The target is an archaeal protein annotated as containing the DNA-binding domain of a methylated-DNA-[protein]-cysteine S-methyltransferase. The binder is a 117-residue nanobody (VHH), numbered sequentially along its chain rather than by an antibody scheme. Every structure and outcome here is computed, so each verdict on binding is a prediction, not a measurement.

Target sequence: MGKQKEARQNRLIREIYNFVCVNPGVGSAAIYGYLAADLKMRNQGLSARKIGFFIPRYCKKYIRIEKRSEGRMYFPIESLDNKIEDV

Starting binder: QVQLAESGGGLVQPGGSLRLSCSASGGFSRIALVGWYRQAPGKQRELVASIFLRLSDRTNYADSVKGRFTISRDNVEKRVYLEMNNLKPEDTAVYYCNAKFAIRDYWGQGTQVTVSS

Backbone model:
């Protein structure tokens, strides 16, 4: 049970990071829209608000957060090399 | 600034195979997504296959090439490959390597693939 929950969390980290890598400067609503298009991710009780809490808790190693007047914007951390493959 | 170089194009008969290779100056350490695109005369450039290089090697393919083409990477040789099998005349195009990370978007010069009797 803990292994499946951890695997789902790791998948969520990976999918958010991948989306942000090719769509820098998006907010949690755009990220949620992408994840929701995948039916498996929709069944996880996600929302833009929950993704907004998830990123600073679990994705700070990979995603930089910039506060703007229209909300938080997400960017990949560019100083990392490809040694971050073991999520 | 990253410079991309494609190789492996050429002339092949229908049903044949080719393997395209993409290398990047300094390797792919600061690249998150590599894609192979193709453009036939009079057509728009289209995505053929892509591979994420960070966190996992998740791949994606155009429907027209699924089951025939395989994208992969070799971390030792620091190359990304497109293995093309069962080639058809409609695969004839210039094939381009593209590398992306955040706002950075790099393109190679392209390599010609011609499938003809």
């Amino acid at each position: 049970m803990g292994k499946q929950k951890e695997a789902r969390q790791n998948r969520l980290i990976r999918e958010i990071y991948n989306f942000v890598c090719v769509n820098p400067g998006v907010g949690s609503a755009a990220i949620y829209g992408y994840l929701a298009a995948d039916l498996k991710m929709r069944n996880q009780g996600l929302s833009a608000r929950k993704i907004g809490f998830f990123i600073p808790r679990y994705c700070k190693k990979y995603i930089r957060i910039e506060k703007r007047s229209e909300g938080r914007m997400y960017f990949p951390i560019e100083s990392l090399d490809n040694k971050i493959e073991d999520v | 600034q990253v410079q991309l170089a494609e190789s492996g194009g050429g002339l092949v008969q229908p049903g044949g195979s080719l393997r395209l290779s993409c290398s990047a100056s300094g390797g792919f350490s600061r690249i998150a997504l590599v894609g192979w695109y193709r453009q036939a005369p009079g057509k728009q450039r289209e995505l053929v296959a892509s591979i994420f290089l960070r966190l996992s090697d998740r791949t994606n393919y155009a429907d027209s090439v699924k089951g025939r083409f395989t994208i992969s990477r070799d971390n030792v040789e620091k190359r990304v490959y497109l293995e093309m099998n069962n080639l058809k005349p409609e695969d004839t195009a210039v094939y381009y390597c593209n590398a992306k990370f955040a706002i950075r978007d790099y393109w190679g010069q392209g390599t010609q693939v011609t499938v003809s009797s």

The site centers on a helical stretch of the target that includes R14, E15, Y17, N18, C21 and V22. Around it lie loop residues P24, Y62 and E78, strand residues F75 and P76, and the segment from L80 to I84. Each mutant is made from the best design so far and compared with it, beginning with the starting binder.

Q: Is A102L predicted to improve on the starting design?

A: No, it is a large step backward. Binder A102, in CDR3, makes a backbone-to-backbone hydrogen bond with target C21, and the leucine mutant cannot be placed reliably on the target. Such a bond needs the main chains close together, which may leave little room for a larger side chain.

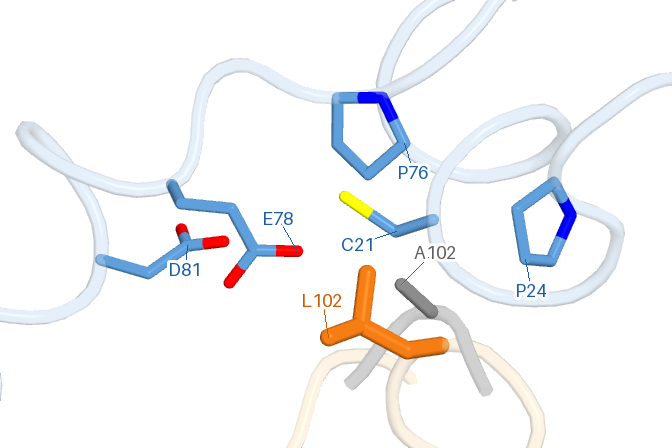
A102L near target C21, P24 and P76, with the old side chain gray, the new one orange and target residues blue. Dashes in these pictures mark polar contacts in a single prediction; the discussion ignores those that don't recur across predictions.

Q: Imagine a version that differs only by F28I/I31L/R104G. How would its predicted affinity compare?

A: It is much lower. Binder F28 and I31, in CDR1, have no consistent target contact, while R104 in CDR3 forms a salt bridge with target E78. No dependable binding pose emerges for the mutant. Glycine cannot make that bridge, but the CDR1 changes could also disturb their loop, so the cause is unresolved.

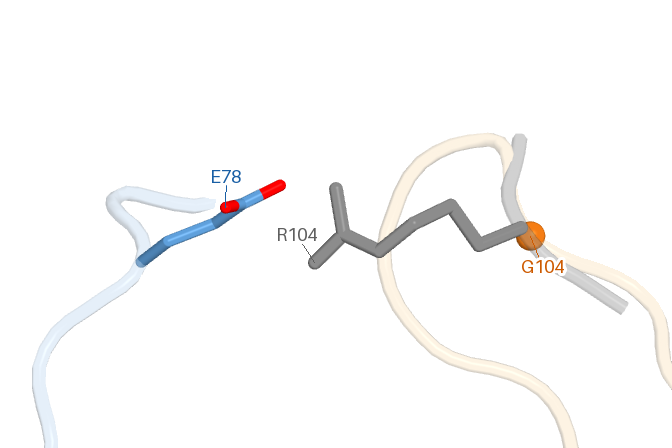
R104G beside target E78.

Q: Does L53V weaken predicted binding?

A: Yes, it does. Binder L53, in CDR2, only grazes target E85, and with valine the pose becomes uncertain. So faint a contact does not explain the loss. Perhaps the shorter side chain gives less support to the loop carrying its target-facing neighbors, F52 and R54.

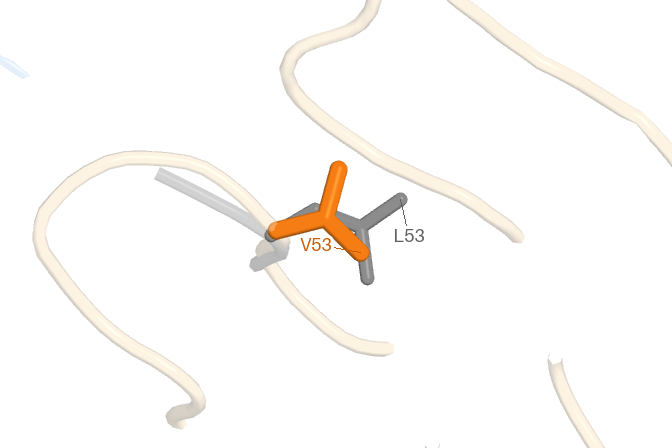
L53V, with no target residue close enough to be drawn.

Q: Is binding expected to be tighter or looser after S29L/A102P/R104G?

A: Much looser. Binder S29 in CDR1 brushes target L80, D81 and N82, A102 bonds to the backbone of C21, and R104 pairs with E78. The mutant has no well-defined pose. Proline lacks a backbone NH and restricts loop shape, and glycine removes the positive charge. Either could hurt, but none of these changes is tested alone.

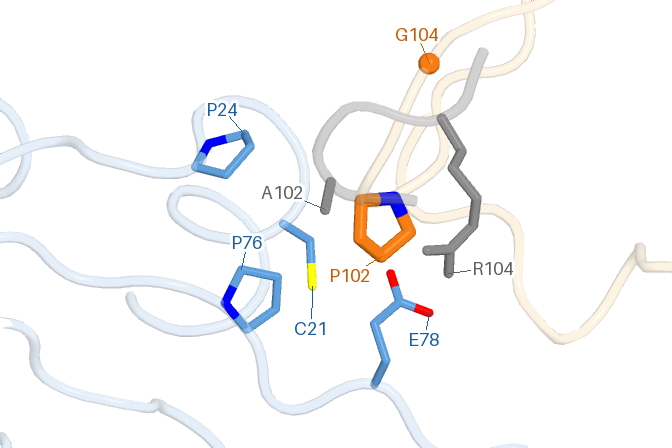
A102P/R104G near target C21, P24, P76 and E78.

Q: Would F101K make the binder better?

A: Probably not; it is predicted to be far worse. Binder F101 in CDR3 rests against target C21, P76 and E78, whereas lysine yields no convincing complex. Although E78 is acidic, a flexible, charged chain seems a poor substitute for a broad nonpolar ring here.

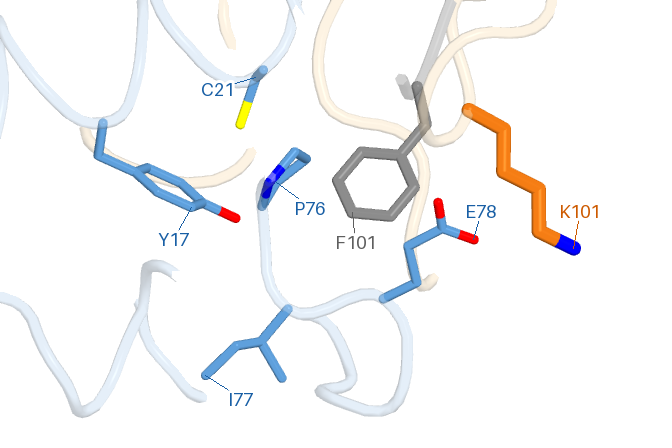
F101K laid onto the earlier design's pose, near target C21, P76 and E78.

Q: Is F52L a predicted improvement on the best design so far?

A: No, it falls far behind. Binder F52 in CDR2 lies against target N18, and the leucine mutant's placement is unreliable. Both side chains are hydrophobic, which suggests that the ring's size or flat face matters against this helix.

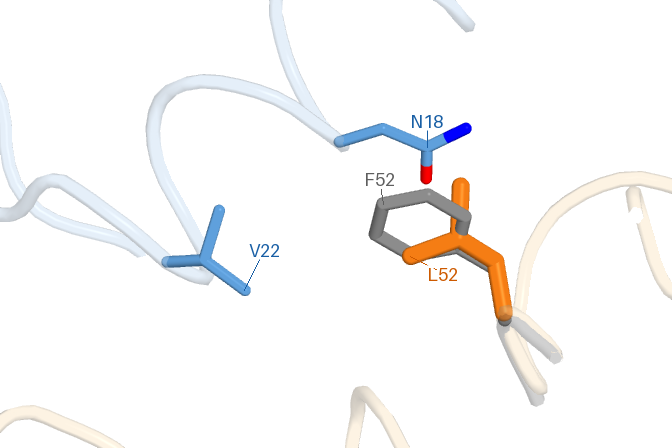
F52L laid onto the earlier design's pose, near target N18 and V22.

Q: Suppose the only change is L55F. How would the computed affinity compare?

A: It is lower. Binder L55 in CDR2 nestles among target R14, Y17, Y62, I84 and V87. With phenylalanine, no trustworthy pose is found. This largely nonpolar pocket may fit a branched leucine better than a bigger, rigid ring.

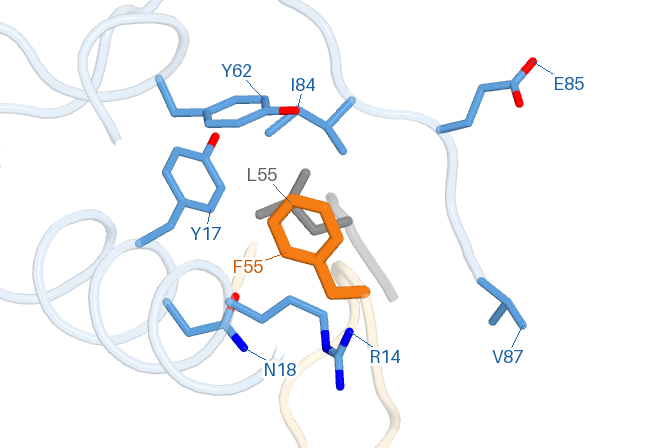
L55F among target R14, Y17, Y62, I84 and V87.

Q: Does I103Y weaken predicted binding?

A: No, it strengthens it, and I103Y is carried forward. Binder I103 in CDR3 hardly reaches target P24, but tyrosine packs against it. Aromatic rings often sit well on proline, so this fuller contact is a likely source of the gain.

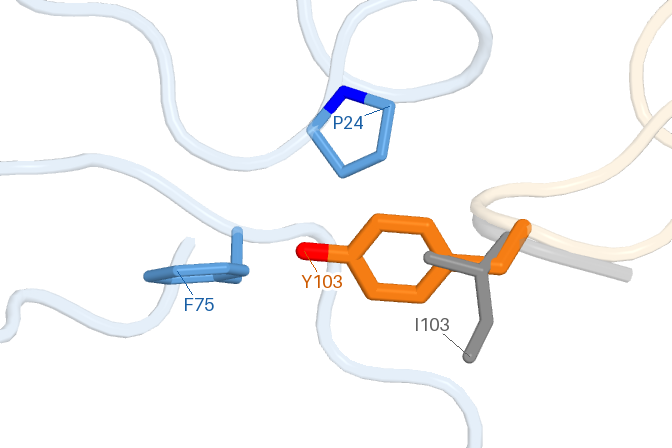
I103Y beside target P24 and F75.

Q: Tighter or looser binding after F101L?

A: Much looser, by prediction. The binder's contact with target C21, P76 and E78 through F101 gives way to an uncertain pose. Leucine keeps the nonpolar character that lysine lacks and still does poorly, so this patch appears to favor the aromatic shape.

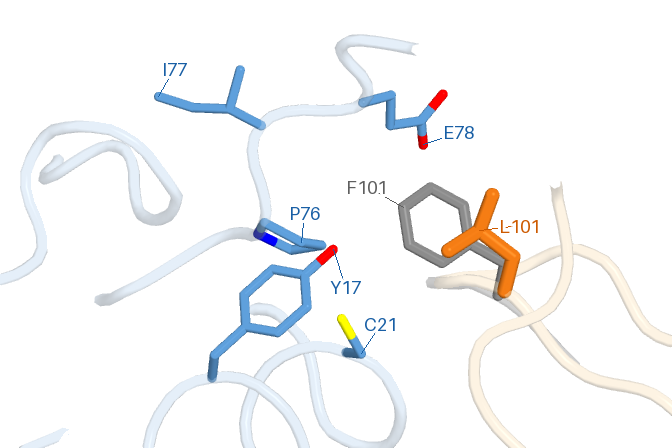
F101L near target C21, P76 and E78.

Q: Would L55F make the binder better now that it carries Y103?

A: Probably not; the prediction is far worse. In this background binder L55 sits against target R14, Y17 and Y62, and phenylalanine again leaves the pose unresolved. The change in CDR3 does not appear to make this CDR2 position any more tolerant of bulk.

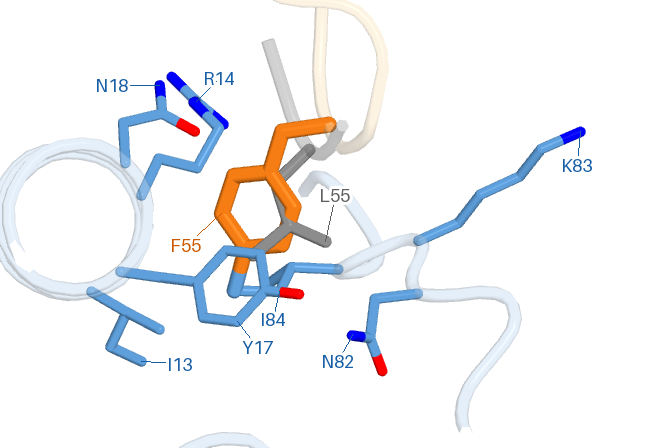
L55F near target R14, Y17, N18 and I84.

Q: Is L53I predicted to be an improvement?

A: Yes, and it joins I103Y in the best design so far. Like leucine, the binder's I53 only skims target E85, but neighboring F52 gains contact with target V22. The benefit may therefore be indirect. Isoleucine retains the bulk that valine lacks, and its different branching could position CDR2 more favorably.

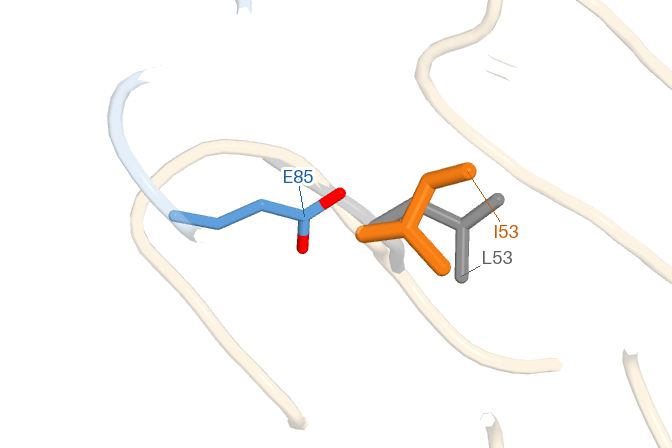
L53I near target E85.

Q: Imagine the best design so far with L55S. How would its modeled affinity compare?

A: It is far lower. Binder L55 packs among target R14, Y17, Y62 and I84, while the serine mutant has no clear placement. A small polar side chain would probably leave this pocket underfilled.

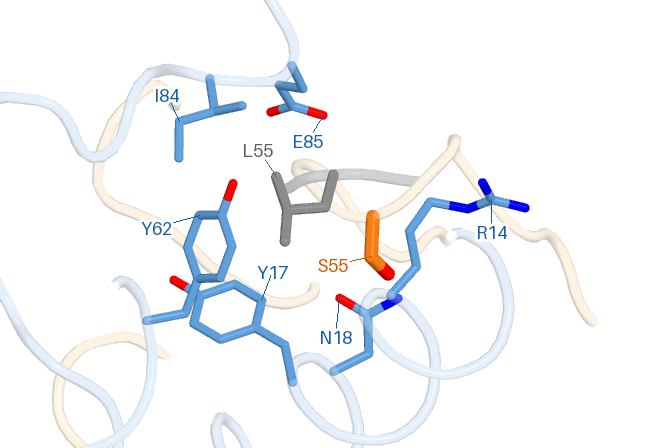
L55S laid onto the earlier design's pose, near target R14, Y17, Y62 and I84.

Q: Does I53H weaken predicted binding?

A: Yes, greatly. Binder I53 has just a glancing contact with target E85, and histidine gives no reliable pose. The contacts do not account for this, though the results at 53 are consistent with the loop needing a leucine-sized aliphatic side chain.

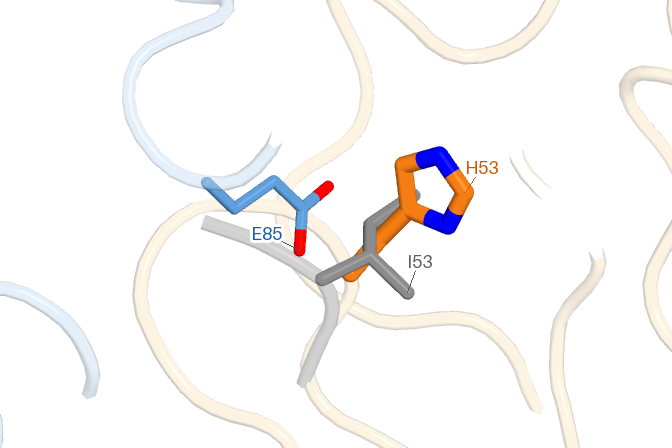
I53H laid onto the earlier design's pose, near target E85.

Q: Should we expect tighter or looser binding after L55E?

A: Far looser. Binder L55 lies against target R14, Y17, Y62 and I84, and the glutamate mutant cannot be positioned with confidence. Glutamate could in principle pair with R14, but the cost of burying a charge beside the tyrosines and isoleucine probably dominates.

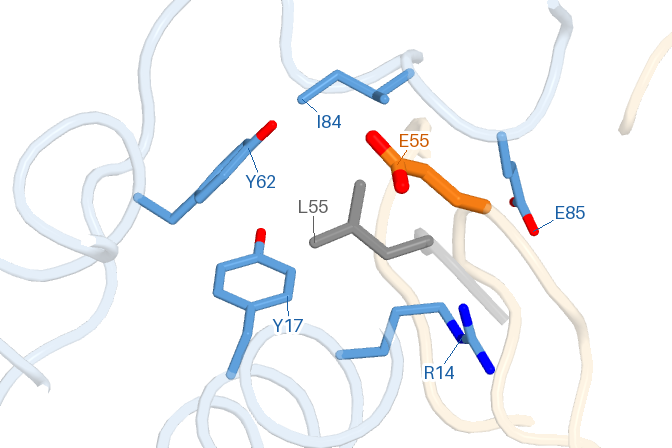
L55E laid onto the earlier design's pose, near target R14, Y17, Y62 and I84.

Q: Would S29T make the binder better?

A: Probably not; predicted binding is about the same, and the change is not kept. Binder S29 brushes target N82, and threonine brushes D81 instead. Swapping similar small polar residues at the rim seems to matter little.

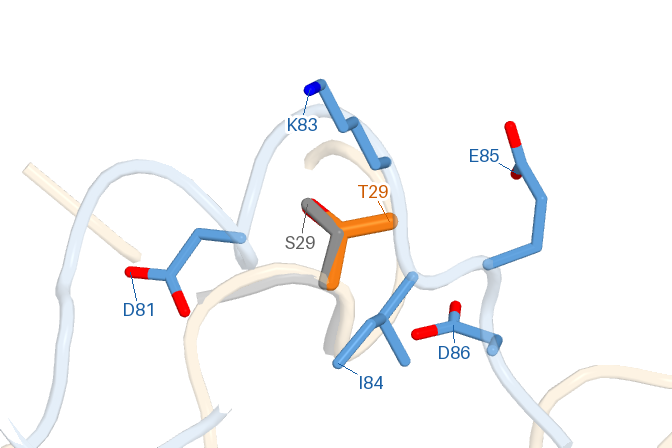
S29T near target D81, K83 and I84.

Q: Is L33F/S56A/R58T predicted to improve on the best design so far?

A: Yes, and all three changes are carried forward. In the binder's CDR1, F33 packs against target V22, as L33 does. In CDR2, S56A gives up a hydrogen bond to target N18, leaving light contact with R14 and I84. R58T gives up packing and a salt bridge with target E15 and a hydrogen bond to Y34, and the threonine only grazes R14, E15 and N18. Meanwhile binder K100 gains contact with V22.

Better packing around V22 may outweigh the lost polar bonds, which often contribute little when exposed to water. No single change can be credited, since they arrive together.

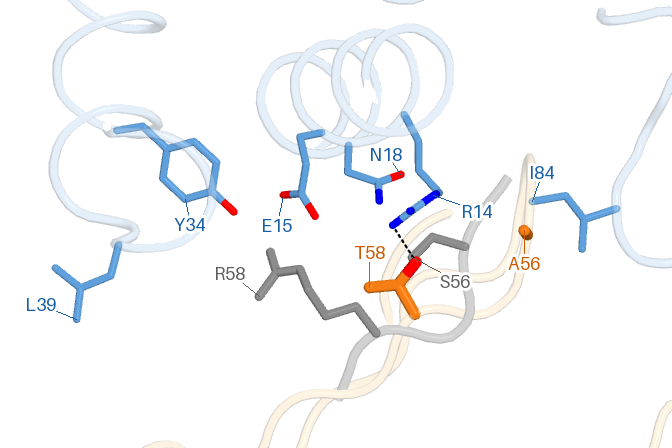
S56A/R58T near target R14, E15, N18, Y34 and I84.

Q: How would predicted affinity compare after F28R/L55P/R104A?

A: It is much lower. Binder F28 has no lasting target contact, L55 sits among target R14, Y17, Y62 and I84, and R104 bridges to E78. The mutant yields no credible pose. Proline could distort CDR2 and alanine cannot pair with E78, but the effects of the three changes cannot be separated.

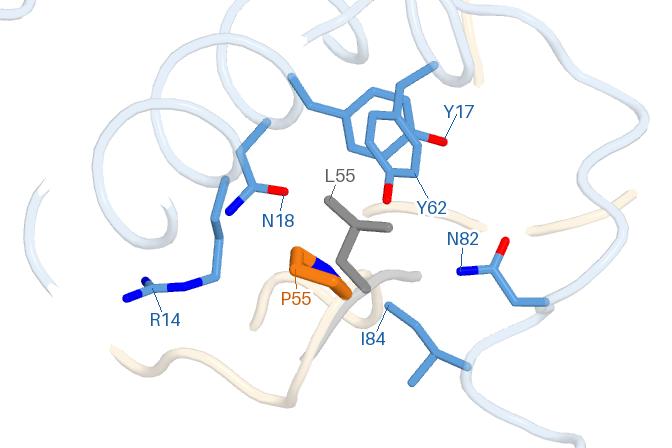
L55P laid onto the earlier design's pose, near target R14, Y17, Y62 and I84.

The best design overall carries L33F/L53I/S56A/R58T/I103Y. It is predicted to bind far better than the start, although its modeled interface is only moderately confident.

Final binder: QVQLAESGGGLVQPGGSLRLSCSASGGFSRIAFVGWYRQAPGKQRELVASIFIRLADTTNYADSVKGRFTISRDNVEKRVYLEMNNLKPEDTAVYYCNAKFAYRDYWGQGTQVTVSS

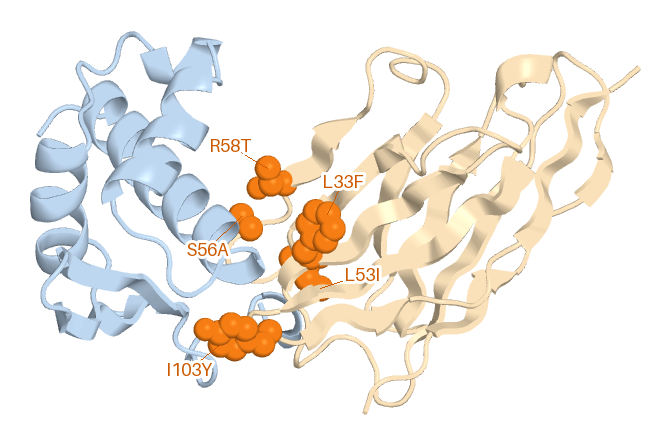
The final complex, with the target pale blue, the binder pale orange and side chains that differ from the start shown as orange spheres.

The predictions favor close packing along the target's helix and the nearby prolines. On the binder, that means phenylalanine at 52 against N18 and V22, phenylalanine at 101 against C21, P76 and E78, and tyrosine at 103 against P24. Leucine suits 55, in the pocket of R14, Y17, Y62 and I84. A small alanine suits 102, where the backbone bonds to C21, and isoleucine does best at 53, probably by shaping CDR2.

The best design also sets binder A32 against target C21, and F33 and K100 against V22. Binder R54 hydrogen-bonds to target Y17 and the backbone of E78, while R30 and R104 form salt bridges with E78. These contacts are not tested individually, though every mutant lacking R104 fares badly alongside its other changes. The polar bonds from binder positions 56 and 58 appear dispensable, at least together with L33F.

The predictions argue against replacing the rings at 52 or 101, enlarging 102, putting valine or histidine at 53, or giving 55 an aromatic, small polar or acidic side chain.